The target is molybdopterin-guanine dinucleotide biosynthesis protein from Micrococcales.

Target sequence: MLIDAIVLSGGRSARLDSVPKSEFTVDGVTLLERTIAAIEGARHIVVVGPQPGRPLPDSVLLAREDPPYSGPVAAIAAGLDALREGFLSPTGRAGDVAEPSEATLVLACDMPQVHLAVGALEQALAAHPDADGVIAVDSGDREQPLAACYRTHAIAEAVARRRAAGPLDSMRVFELIEDLDLRPVIVPAGTTSDVDSWADAARLSALPPTNR

Starting minibinder: QELTDSQQLRLELLYLFRRLRRRIRRLRRASSDPQMRAFFRRLLRAVGRFFSRLLRAVRRASGGGGSSDDDDSFDFDEFNDFRFDDDEFDDHQ

Folding the sequences together gives this model.
């Protein structure tokens, strides 16, 4: 199964005094770096967000929703555009569009243990060829739309439909995916724990960025 | 890895809830009558409350009912349309 990935790193971090979540570290590795490492098996990886403090691997493309901070649906759309247009075709000819992936992983970068979900999401999607995607579910049965693997045509069509109806800004991810046939996938406890407040950072041993 | 009976049942219930919710939303969007649209909104809330209670009961039957506050925080009762907590892009003050 040919899989690409989008990592969303551009949240405002209001409950963290606007300190970028993606720059917090666990064991000296930023949350963004941990997320990219979790998806090293993906063909193409796009990070959607501001310029990170540490350099991205050369193979990873940086994109941004326009205007910045337009919300996660706009960010997913920018990621899909970059996956379609930002990489060379297998032949390497300039101007060729890359072959569409079968599926696209969509991950927020604020979950230090998200690596525990990726294999389960990929396996579940392969087991359901008729599904539009798979979505992680935590121990409280809460669905995580930014810990999910969507069939690329399904999420691209959902984005196209919303663009045709109006601007994507401030749209909730659940509105984007509400008509998709998604299969829930149980992941290990703690997999989708996220850094959203200083209390979360302490609980997850995530340290804010220091002087660069 | 094998799912427990409780986990398998929770996945089946979550998937059933997703399908039912999608169908009710389609009916609401197809309706031009404001009273019917309001009825469908109330129906979505009622279905959400039912599934929330049912999923919670399944978790308790498996011995999971004393777990973290996150396990008990999923609140279908506040649900007018299907909603979850914000991602980092949707953070609000």

All structures, and all verdicts on whether a mutation strengthens, weakens or maintains binding, come from computation rather than measurement.

The first variant combines R19M, R21K and F84L and is predicted to be beneficial. In binder helix 1, M19 gains a slight contact with target D181, while K21 gives up one with target E143. Loop position 84 stays clear of the target. As the pose shifts, binder R22 trades packing on target E178 for a hydrogen bond to the D179 backbone. No single mutation can be credited, and all three are carried forward.

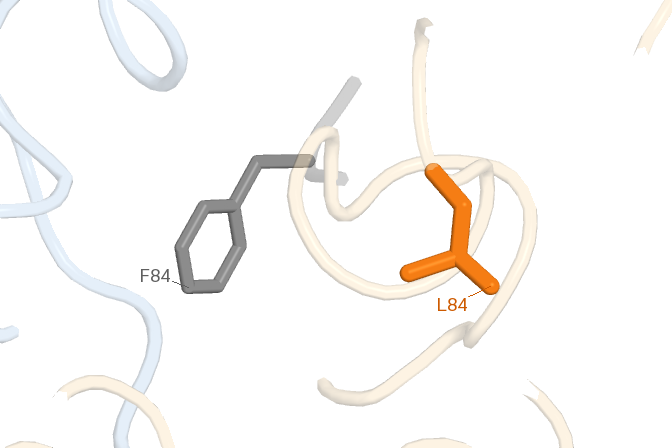
F84L, with the old binder overlaid on the new pose, the old side chain gray and the new one orange; target residues, blue in close-ups, are too distant to appear. Here and below, any dashes link polar atoms that lie close in one sampled model; the text counts only contacts that most of the models share.

L11S with R25Y is predicted to be strongly deleterious. Leucine 11 packs against target P184, V185 and I186, whereas the small, polar serine only grazes P184 and I186. Tyrosine 25 still rests on target E178 but loses the arginine's salt bridge and backbone hydrogen bond. Either loss could account for the result.

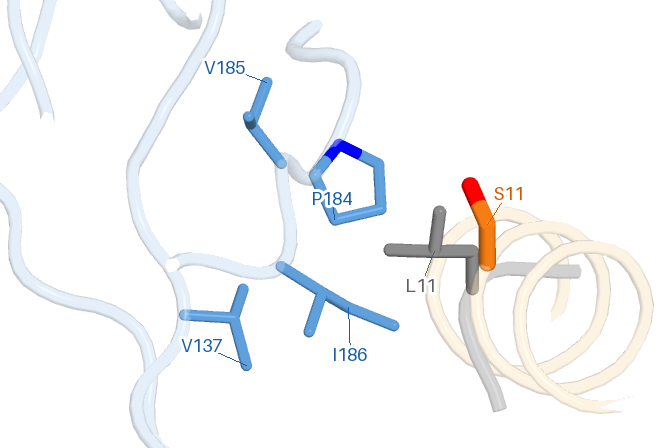
L11S beside target V137, P184, V185 and I186.

For R59Y with Q93T, the prediction is strongly deleterious. From binder helix 2, R59 packs on target G140, hydrogen-bonds to its backbone and forms a salt bridge with D141. Tyrosine keeps none of this. Position 93 makes no lasting contact in either form, so losing the arginine is the likelier cause.

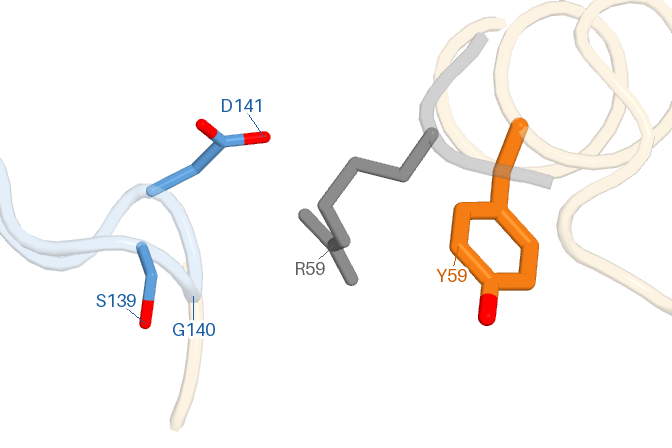
R59Y beside target S139, G140 and D141.

Together, R10E, L11V and D81N are predicted to be strongly deleterious. Glutamate 10 replaces a salt bridge to target D141 with a nearby like charge. The shorter V11 reaches only target I186, and binder R59 loses its hold on target G140. N81 packs more closely on target F174, but repulsion and poorer packing probably outweigh that.

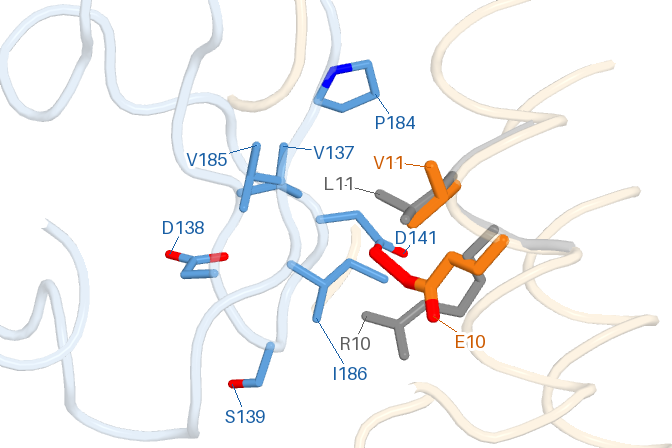
R10E and L11V near target D141, P184, V185 and I186.

L14V alone is predicted to be beneficial. This helix 1 residue stops touching target V137 but still packs on D141 and P184. In the shifted pose, binder R10 gains packing on target D141, and binder M19 on target D181. The smaller side chain may let the helix seat better. V14 joins the best design so far.

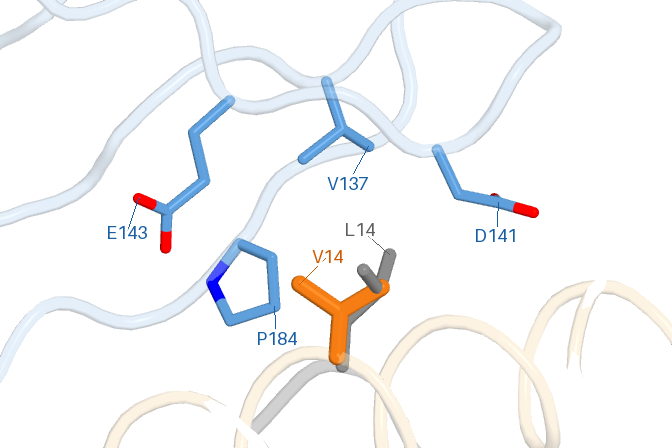
L14V among target V137, D141, E143 and P184.

Pairing V14I with D81N gives a variant predicted to be deleterious. Isoleucine regains the contact with target V137 that leucine had, while N81 brushes target R172 and F174. The result fits a preference for less bulk at position 14, although D81N may contribute.

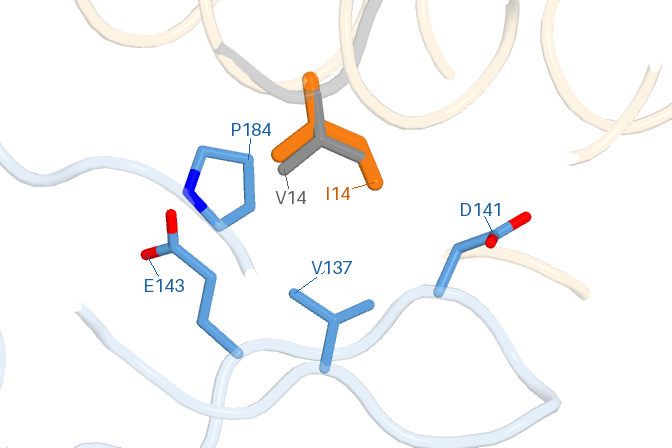
V14I among target V137, D141, E143 and P184.

The combination of L11F, R18Y and R29Y is predicted to be strongly deleterious. No reliable pose emerges, so only the old contacts can be described. Besides the leucine's packing, the variant removes R29's salt bridges to target E178 and D179. It also removes R18, which pairs with target E143, packs on L182 and hydrogen-bonds to the I177 and L180 backbones. Aromatic rings are probably poor substitutes for such charged, multiple hydrogen-bond donors.

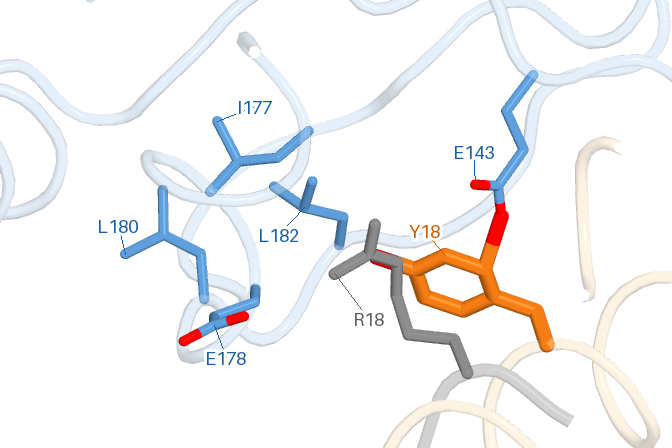
The R18Y site, with target E143, I177, E178, L180 and L182.

F76Y is predicted to be neutral. Neither ring at this helix 3 position makes a lasting target contact, so the added hydroxyl seems to have little to act on. Elsewhere, binder L3 gains packing on target I186 and binder V14 loses it on target D141. The mutation is not kept.

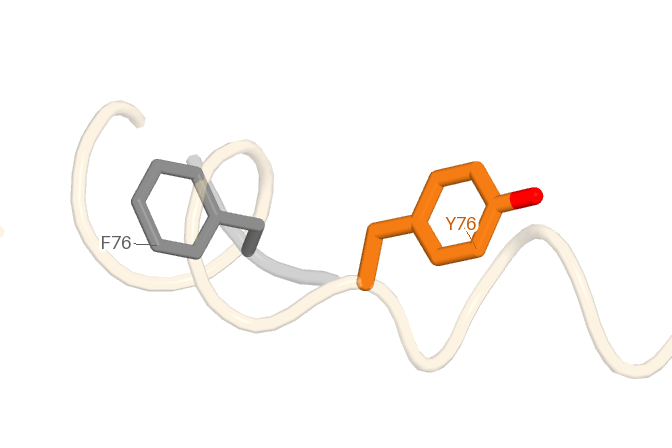
F76Y, with the old binder overlaid on the new pose and no target residue near enough to show.

The predicted effect of Q7E, F74M and D77P is neutral. E7 packs on target I186 as glutamine does, position 74 stays off the target, and P77 drops only a faint contact with target R142. Binder R10 gains a hydrogen bond to the target S139 backbone, while binder R25 loses its bond to the target E178 backbone. The best design so far is unchanged.

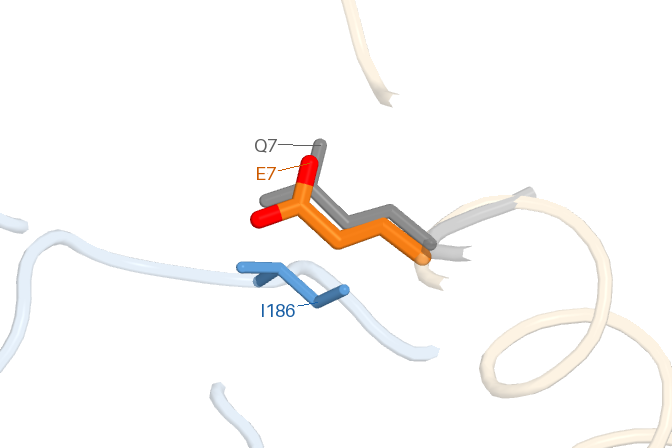
Q7E beside target I186.

On its own, Y15L is predicted to be strongly deleterious. The tyrosine lies along target D181 through P184 and hydrogen-bonds to D181 and R183. Leucine packs only on R183 and P184 and cannot make those bonds. Binder R18 also loses both of its hydrogen bonds to the target backbone, suggesting that Y15 helps position its neighbors.

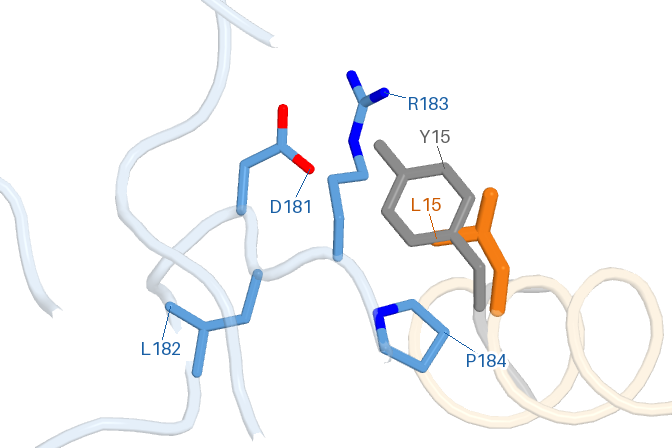
Y15L against target D181, L182, R183 and P184.

R22N with R25N is predicted to be deleterious. Position 22 moves its backbone hydrogen bond from target D179 to E178, and N25 retains only a light touch on E178. Binder R26 picks up a salt bridge to target D179, but binder R29 loses its own. Short, uncharged side chains seem less suited to this acidic stretch.

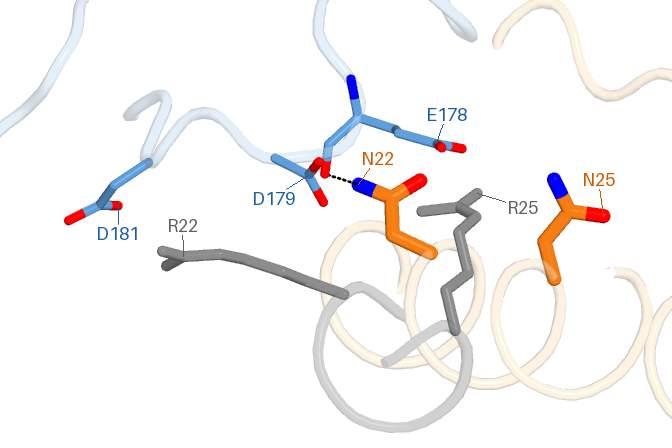
R22N and R25N near target E178, D179 and D181.

Q7E returns alongside F17R, and the pair is predicted to be beneficial. E7 still packs on target I186, while R17 lightly touches target D141, which phenylalanine does not. Extra positive charge near that aspartate may help, but so small a contact change explains little, and neither mutation is isolated. Both enter the best design so far.

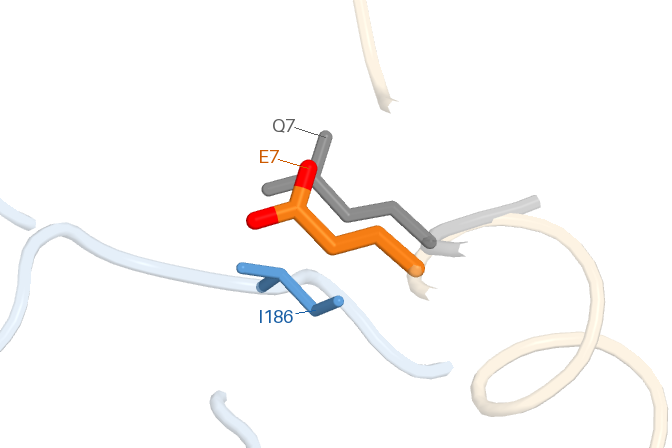
Q7E next to target I186.

Y15H with D77L comes out neutral in the prediction. Histidine packs only on target R183 and P184, as leucine does, but it also hydrogen-bonds to D181 and R183. This suggests that polar bonding matters more here than the full reach of tyrosine. Position 77 stays off the target, and neither mutation is adopted.

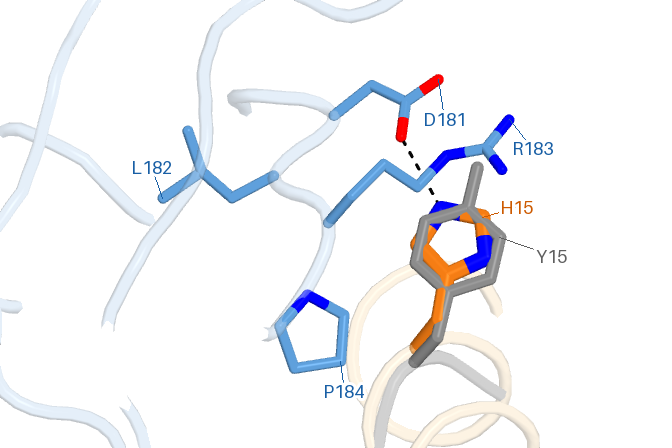
Y15H against target D181, L182, R183 and P184.

A variant carrying Y15M, R22Y and F74L is predicted to be strongly deleterious. Methionine packs on target R183 and P184 without the hydrogen bond to D181, echoing leucine. Y22 lies against target E178 and D179 but loses the bond to the D179 backbone, and binder R25 loosens its grip on target E178. L74 sheds only a marginal contact, so the helix 1 mutations are the likelier causes.

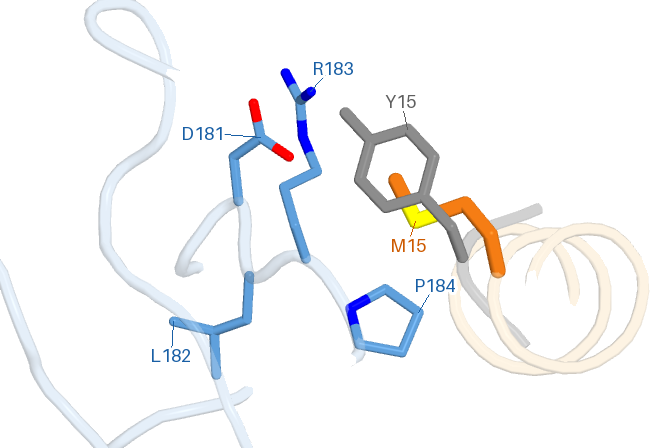
Y15M against target D181, L182, R183 and P184.

S67P, D77E and E78K are predicted to be neutral as a set. P67 stays clear of the target, the E77 backbone hydrogen-bonds to target R15, and K78 forms a salt bridge with target D194. Binder L84 also comes to rest on target R172 and F174. These added contacts outside helix 1 bring no evident predicted gain, and the mutations are not kept.

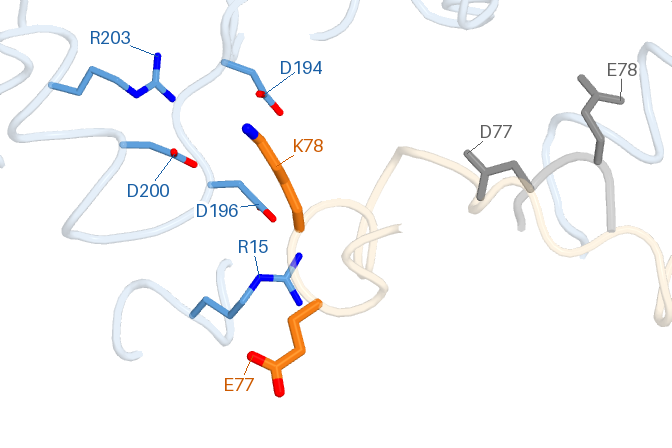
D77E and E78K, with the old binder overlaid on the new pose, near target R15, D194, D196, D200 and R203.

With R22H and F74D, the predicted effect is deleterious. Histidine hydrogen-bonds to target D179 and the E178 backbone, but lacks arginine's length and dependable charge. Binder M19 loses its packing on target D181, and binder R25 its bond to the target E178 backbone. D74 grazes target R142 as phenylalanine does. The contacts do not single out a cause.

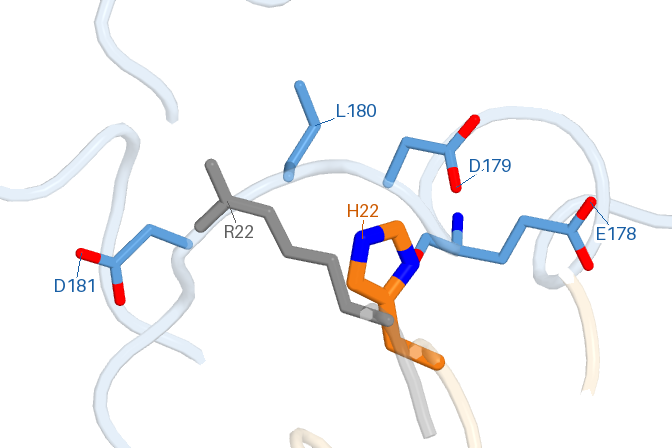
R22H near target E178, D179, L180 and D181.

The best design overall carries Q7E, L14V, F17R, R19M, R21K and F84L. It is predicted to bind far better than the starting minibinder, with a confidently modelled interface.

Final sequence: QELTDSEQLRLELVYLRRMLKRRIRRLRRASSDPQMRAFFRRLLRAVGRFFSRLLRAVRRASGGGGSSDDDDSFDFDEFNDFRLDDDEFDDHQ

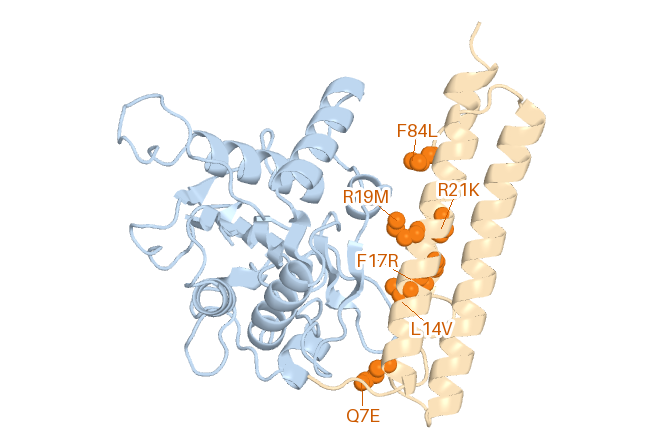
The final complex, with the target pale blue, the binder pale orange and side chains that differ from the start as orange spheres.

The predictions favor a binder whose first helix lays a few packing residues along target P184 to I186 and surrounds them with arginines. On the binder, that means leucine at 11, a compact valine at 14, and a hydrogen-bonding ring at 15, either tyrosine or histidine, to engage target D181. Position 7 accepts glutamine or glutamate against target I186.

The target's acidic residues appear to want long, positive side chains. Binder R10 and R59 hold target D141, binder R18 joins target E143 to the I177 and L180 backbones, and binder R22, R25 and R29 cover target E178 and D179. Every variant replacing one of these six is predicted to be deleterious, though each carries other mutations too.

The predictions argue against negative charge facing target D141, aromatic or short replacements for those arginines, shrinking binder position 11, enlarging position 14, and nonpolar side chains at 15. Mutations in helix 3 and the binder's loops show no clear predicted benefit of their own.